Designing a minibinder against the toxin RelE

The binder covers an exposed strand near the N-terminus of RelE, an addiction module toxin from Furfurilactobacillus, together with a largely hydrophobic patch reaching to the C-terminal helix. All structures and effects on binding described here come from computational prediction, not from experiments.

Target sequence: MEHEKIHFIYPKLFIKRWQQLNLSLLDKGRLKRNITHFFNSSPENYNGRRFPGNIIRGTGGAYKLRFSSIASNQGQSGSYRVIYFVVAGSQVIFLEMYQKNRQESLSDAKKQEIRKMISLIREVNESDE

Starting binder, 63 residues: MRRRRLSEEELRRALRRAVRLFRALLAARGVPGARVVAESGPTEIVVYDPDTGFFLIYEFYDQ

Here is the predicted structure of the unmutated complex.
């Protein structure tokens, strides 16, 4: 009997952004639990949707997930967007993060960059032999 | 229950995947031929390029 587990992948840019935003270890735990809880509640959700958030058009499959920090409950400035991609069904790669009050959406240039990254990541997954 | 470790085979697969993913991310940023160093710990793999300082953390332990 096998249970698939999520693996989380943190590129340098995402870690630097997390630090710049002064987010805590508790917030990081909450983000991971949100994704893990959603995944473990599948496959009964919405015809096999396994991951939370909405697909961003033009990126080739990146998700945008709304995230609120614990500390922000006192200041109202803690609404964030986390951009991530899933490969091999369970490997979560964090690509970008930003505050809603400083950025409304990803620029077209950033979407193109993410699309190229996702294309290369898919090639790695398909040639993983 | 809390100490779920990858088998030796699973760790080898994770290492290969982490290195391949890292190279793909660097290639997307225009960094060809990067030197890759991989170090594994009990709950994660760190992959990095000592020349540029880019890195990636592949976390495989939950809870």
């Amino acid at each position: 009997m096998e249970h698939e587990k999520i693996h989380f992948i943190y590129p340098k840019l995402f870690i630097k952004r997390w630090q710049q935003l002064n987010l805590s270890l508790l917030d990081k735990g909450r983000l991971k639990r949100n994704i893990t809880h959603f995944f473990n509640s599948s496959p009964e959700n919405y015809n096999g949707r396994r991951f939370p958030g909405n697909i961003i058009r033009g990126t080739g499959g990146a998700y945008k997930l709304r995230f609120s920090s614990i500390a922000s409950n006192q200041g109202q400035s803690g609404s964030y967007r986390v951009i991530y991609f899933v490969v091999a069904g369970s490997q979560v790669i964090f690509l970008e993060m930003y505050q809603k009050n400083r950025q409304e959406s990803l620029s077209d240039a950033k979407k193109q960059e993410i699309r190229k990254m996702i294309s290369l990541i898919r090639e790695v997954n398909e040639s993983d032999e | 229950m809390r100490r779920r470790r990858l088998s030796e085979e699973e760790l080898r697969r994770a290492l290969r995947r982490a290195v391949r993913l890292f190279r793909a991310l660097l290639a997307a940023r225009g960094v060809p031929g990067a030197r890759v160093v991989a170090e594994s710990g009990p709950t994660e793999i760190v992959v990095y390029d000592p020349d540029t300082g880019f890195f990636l953390i592949y976390e495989f332990y939950d809870q």

The binder's third strand pairs with the target's backbone at F8, Y10 and K12, while its helix lies across the target's P11, I93 and M117 to V124. Mutated positions always belong to the binder. Each mutant is made from, and compared with, the parent, meaning the best design so far.

1. R to K at position 20, A to R at position 27 and F to Y at position 55 are together predicted to strengthen binding. R27 reaches the target's L120, which alanine only grazed. Y55 preserves the backbone bond to the target's K12 and the packing against K12 and I15. K20 stays against the target's V124 but loses the salt bridge to D128. The added contact at L120 may help, though no mutation is tested alone. This mutant becomes the parent.

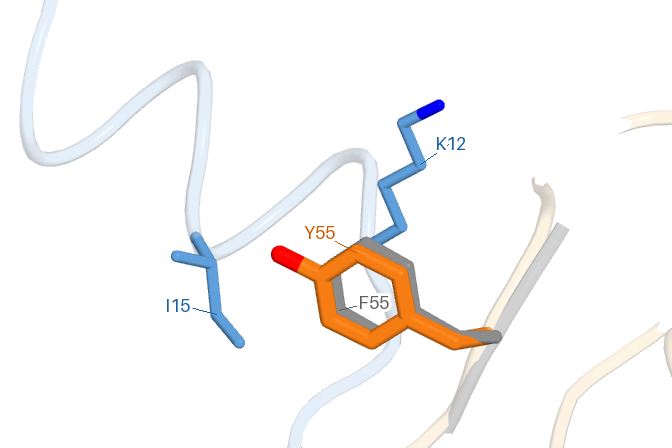
F to Y at position 55, with the old side chain in gray, the new one in orange and the target's K12 and I15 in blue. In every panel, a dashed line is a polar contact in that particular model; the text counts only contacts that most of the models share.

2. The mutant with R to E at position 29, D to E at position 62 and Q to N at position 63 is predicted to be neutral. The old residues only brush the target. E29 now lies near the like charge of the target's E113, E62 skims K5, and N63 has no lasting contact. These peripheral sites seem to contribute little, and the parent stays.

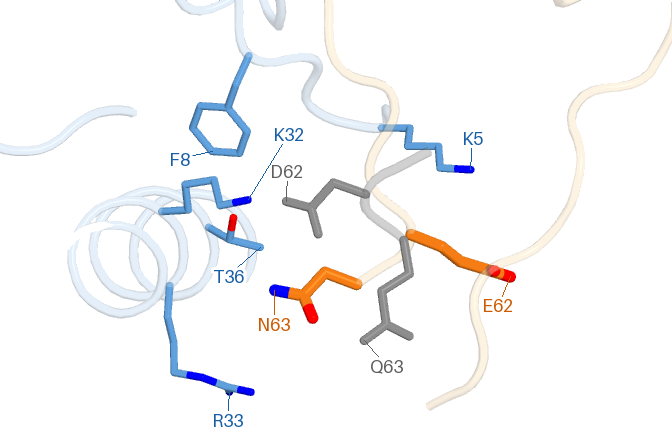
D to E at position 62 and Q to N at position 63, with the target's K5, F8 and K32.

3. L to V at position 25, R to A at position 27 and G to S at position 53 are strongly disfavored by the calculation. Valine falls short of the target's P11 and M117, which leucine covered, and A27 gives up L120. S53 keeps the backbone bond to the target's K12. Lost packing along the helix is the likely cost, and the mutant is dropped.

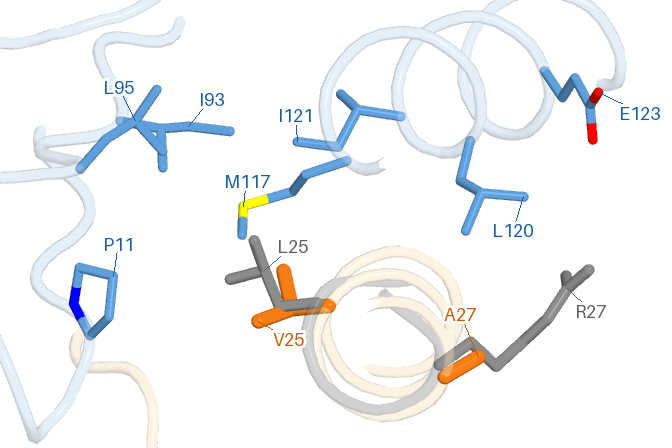
L to V at position 25 and R to A at position 27, with the target's P11, M117 and L120.

4. With R to Q at position 17, A to H at position 24 and Y to Q at position 55, the design is expected to be a much weaker binder and is set aside. No reliable complex emerges, so only the old contacts offer clues. R17 meets the target's Q91 and N125, A24 sits against L120 and I121, and Y55 covers K12 and I15. Histidine may crowd the helix, and glutamine may replace the aromatic ring poorly.

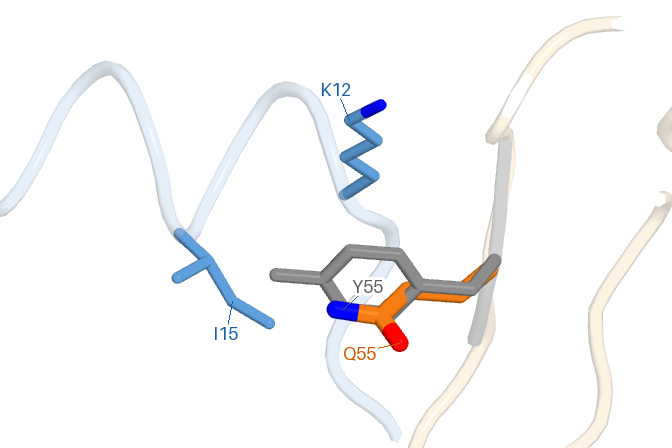
Y to Q at position 55, with the target's K12 and I15.

5. K to M at position 20 and I to L at position 57 are predicted to weaken binding sharply, so the parent stands. M20 still meets the target's V124, and L57 retains the backbone bond to Y10 and contact with Y10 and I15. The contacts do not explain so large a loss, although leucine generally suits a strand less well than isoleucine does.

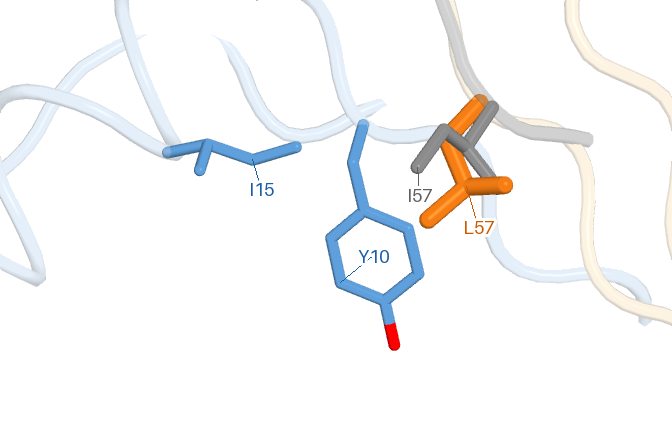
I to L at position 57, with the target's Y10 and I15.

6. Changing Y to R at position 55 and D to R at position 62 is predicted to be highly deleterious. R55 keeps its contacts with the target's K12 but loses I15, while R62 finds the target's H3. Replacing a ring with a positive charge beside a lysine plausibly costs both packing and electrostatic compatibility. Neither mutation is kept.

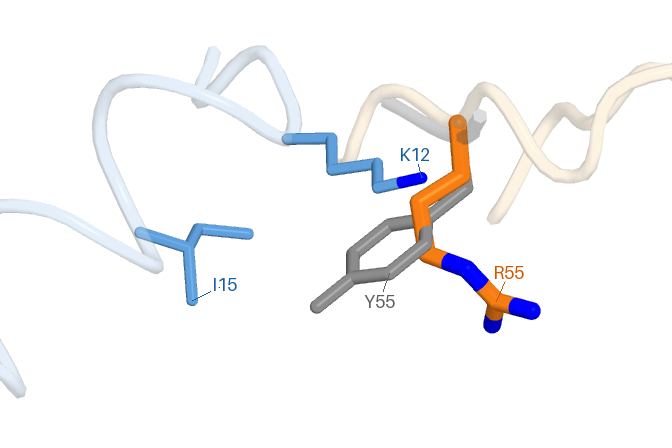
Y to R at position 55, with the target's K12 and I15.

7. The calculation heavily disfavors R to I at position 17, L to E at position 21 and L to Q at position 56. It cannot place this mutant with confidence, and the parent remains. In the parent, L21 faces the target's V87 and I93, and L56 rests on I9. Charged or polar groups there would probably shed water without finding partners. Isoleucine also cannot make R17's hydrogen bond to the target's N125.

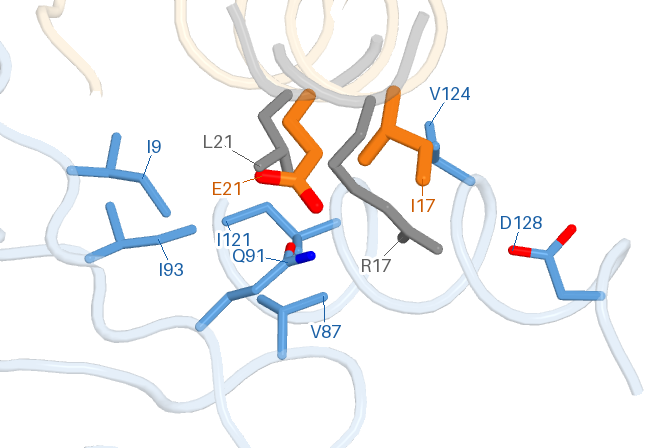
R to I at position 17 and L to E at position 21, laid onto the parent's pose, with the target's V87, Q91 and I93.

8. A to L at position 24, L to V at position 25 and A to Y at position 28 give what is expected to be a far weaker binder, which is discarded. L24 adds contact with the target's V124, and Y28 with K116 and L120. However, V25 again loses the target's P11 and M117, and R27 leaves L120. Bulk in place of the alanines may prop the helices apart, but the valine could also account for the result.

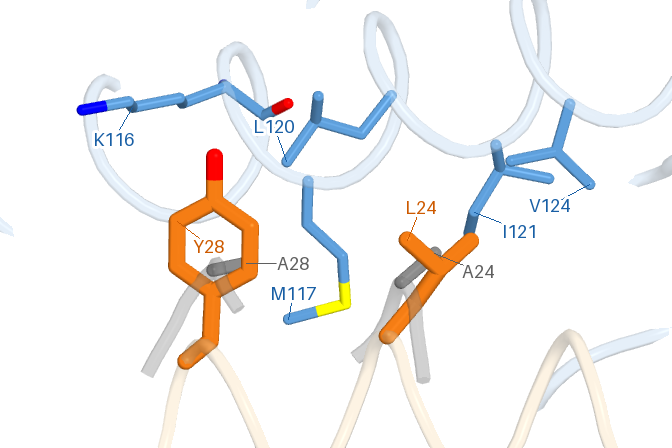
A to L at position 24 and A to Y at position 28, with the target's K116, M117, L120 and V124.

9. L to H at position 21 with Q to N at position 63 is predicted to weaken binding greatly and is not retained. H21 trades the target's V87 and I93 for I121 and a hydrogen bond to N125, which the binder's R17 loses. N63 gains contacts at the target's K5 and I6. Since N63 was tolerated in mutant 2, the likelier cause is a polar ring in a hydrophobic site.

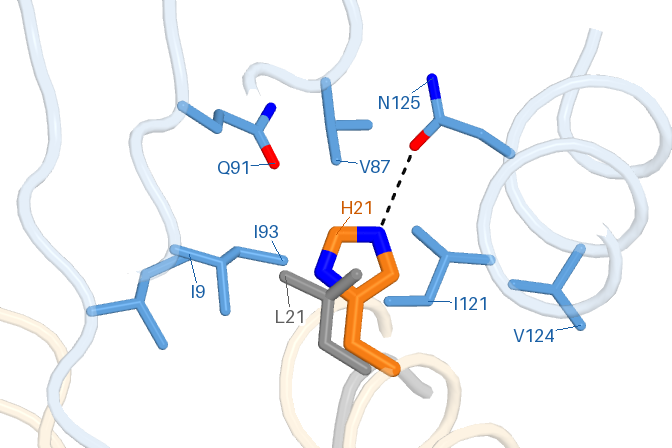
L to H at position 21, with the target's V87, I93, I121 and N125.

10. The combination of A to Y at position 28, R to M at position 29 and Y to Q at position 58 is predicted to be severely deleterious. Y28 spreads over the target's helix from E113 to L120, while M29 makes no stable contact. Q58 still meets the target's H7 and I9 but loses Q91, and the binder's R17 loses Q91 and N125. A displaced helix or the missing ring at 58 could be responsible. The parent is unchanged.

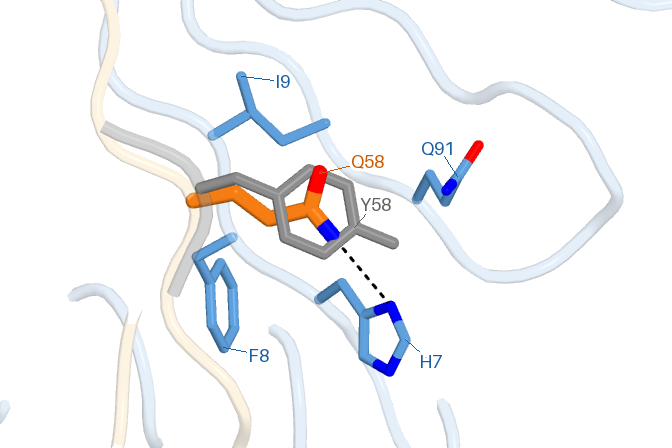
Y to Q at position 58, with the target's H7, I9 and Q91.

11. R to Q at position 27, E to L at position 59 and F to L at position 60 leave predicted binding about the same, and the parent stays. Q27 still reaches the target's L120, and L60, like phenylalanine, only skims H7. L59 gives up the salt bridge to the target's K32 and the side-chain bond to Y10, but keeps its backbone bonds and lies against F8 and Y10. Hydrophobic contact may offset the lost polar interactions.

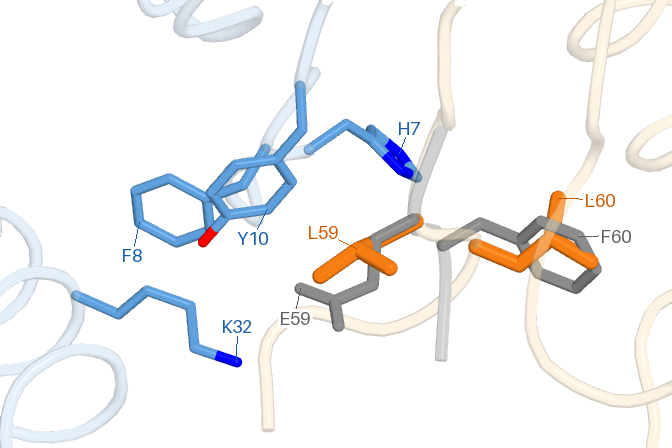
E to L at position 59 and F to L at position 60, with the target's H7, F8, Y10 and K32.

12. A much weaker binder is expected from L to K at position 56 and I to V at position 57, and neither is carried forward. The binding mode is too uncertain to give new contacts. Lysine would bring a charge against the target's I9, and valine would offer less surface to Y10 and I15, so either could undermine the strand pairing.

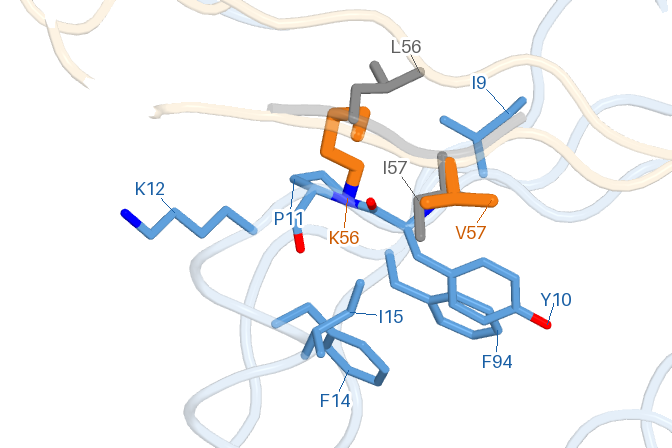
L to K at position 56 and I to V at position 57, laid onto the parent's pose, with the target's I9, Y10 and I15.

13. A to K at position 34 and L to M at position 56 are favored by the calculation. Position 34 stays clear of the target. M56 keeps leucine's contact with the target's I9 and extends to P11, though the binder's L21 loses its packing against I93. A flexible hydrophobic chain may fit this site better, but an indirect effect of K34 cannot be excluded. This is the new parent.

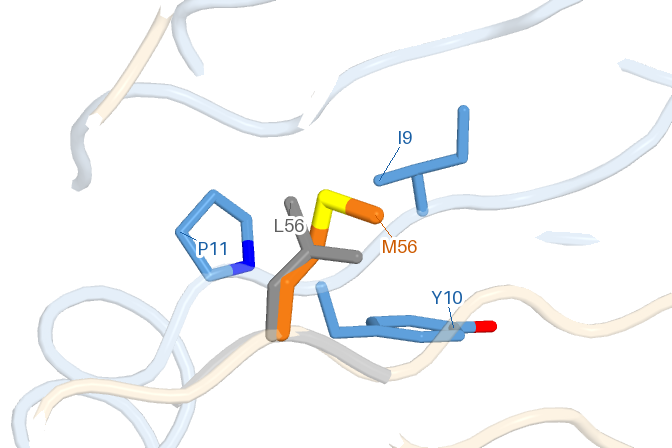
L to M at position 56, with the target's I9, Y10 and P11.

14. R to L at position 3, A to L at position 14 and L to I at position 21 are predicted to be beneficial. L3 makes no lasting contact, while L14 now grazes the target's H7, against which the binder's F60 also settles. I21 lightly touches the target's I9, I93 and V124, keeping that site hydrophobic. These small shifts do not clearly explain the gain. All three mutations pass into the parent.

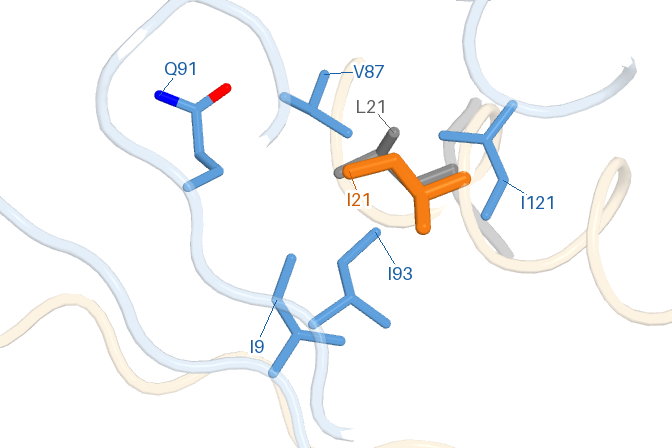
L to I at position 21, with the target's I9, V87 and I93.

15. E to R at position 8, E to T at position 39 and S to I at position 40 are predicted to be neutral. None holds a contact with the target before or after, which probably explains why even a charge reversal is tolerated. The parent is kept.

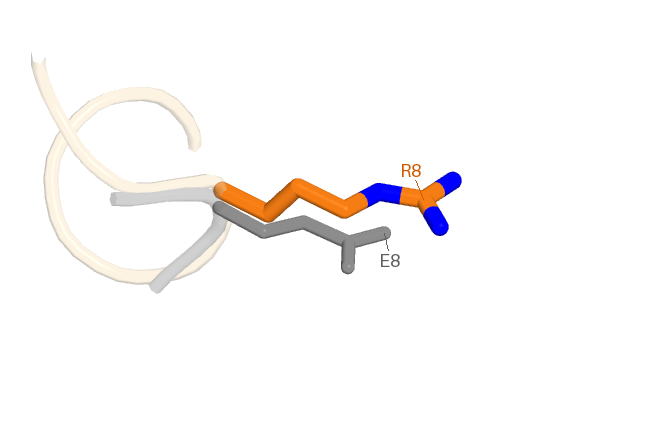
E to R at position 8, with no target residue close enough to draw.

16. With R to K at position 2, E to T at position 39 and F to Q at position 54, the calculation shows no clear preference, so the parent remains. Positions 2 and 39 stay off the interface, and either residue at 54 only brushes the target's K12. The parent's salt bridge from R27 to the target's E123 disappears without evident cost.

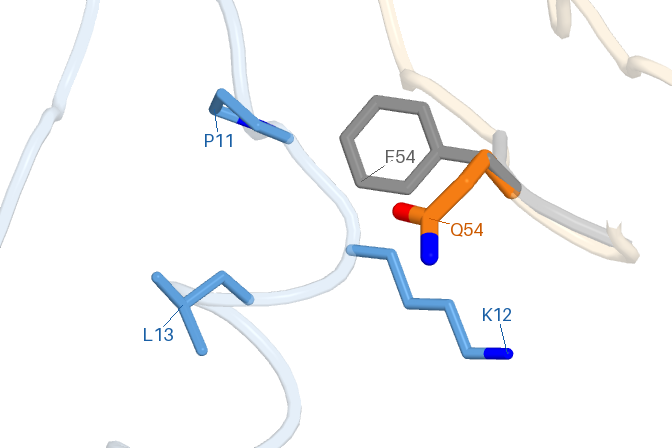
F to Q at position 54, with the target's P11, K12 and L13.

17. Y to T at position 48 and F to Q at position 54 are expected to leave binding essentially unchanged, and they are not adopted. Position 48 stays away from the target, and Q54 again skims its K12. The binder's R27 and R29 lose contact with the target's E123 and L13, respectively, suggesting that these edge interactions are dispensable.

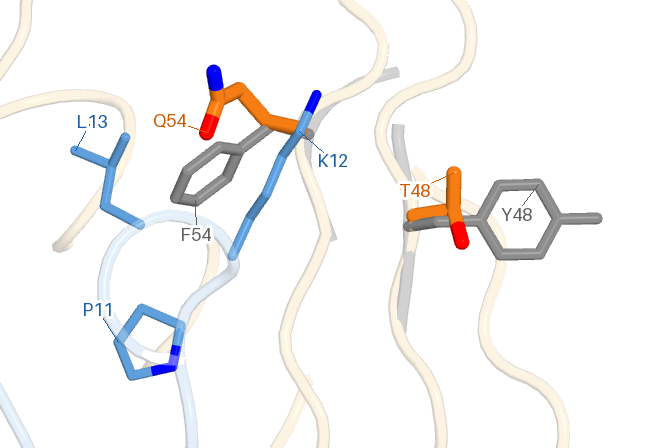
Y to T at position 48 and F to Q at position 54, with the target's P11, K12 and L13.

The best design is mutant 14, which also carries the mutations of mutants 1 and 13. It has a confidently modelled interface and is expected to be a much stronger binder than the starting design.

Final sequence: MRLRRLSEEELRRLLRRAVKIFRALLRARGVPGKRVVAESGPTEIVVYDPDTGFYMIYEFYDQ

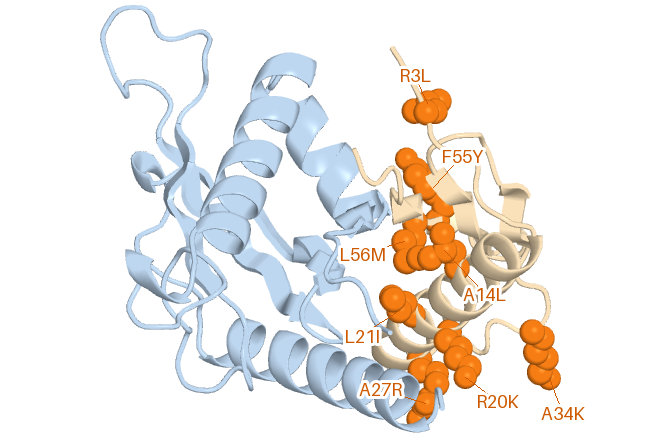
The final complex, with the target in pale blue, the binder in pale orange and side chains that differ from the start as orange spheres.

What does this target want? Because the mutations come in groups, single-site preferences are inferences. The predictions favor a binder strand paired with the target's F8, Y10 and K12. Along it, they favor an aromatic residue at 55 over the target's K12 and I15, methionine or leucine at 56 against I9, isoleucine at 57 against Y10 and I15, and tyrosine at 58 over H7 and I9. Position 59 accepts glutamate or leucine.

On the binder's helix, the predictions favor arginine at 17 near the target's Q91, isoleucine or leucine at 21 facing I93, leucine at 25 reaching P11 and M117, and a long side chain at 27 over L120. They disfavor mutants that enlarge the alanines at 24 and 28, shorten residue 25, or put polar or charged side chains at 21 and 56. Overall, they reward strand pairing and well-fitted hydrophobic packing more consistently than peripheral salt bridges.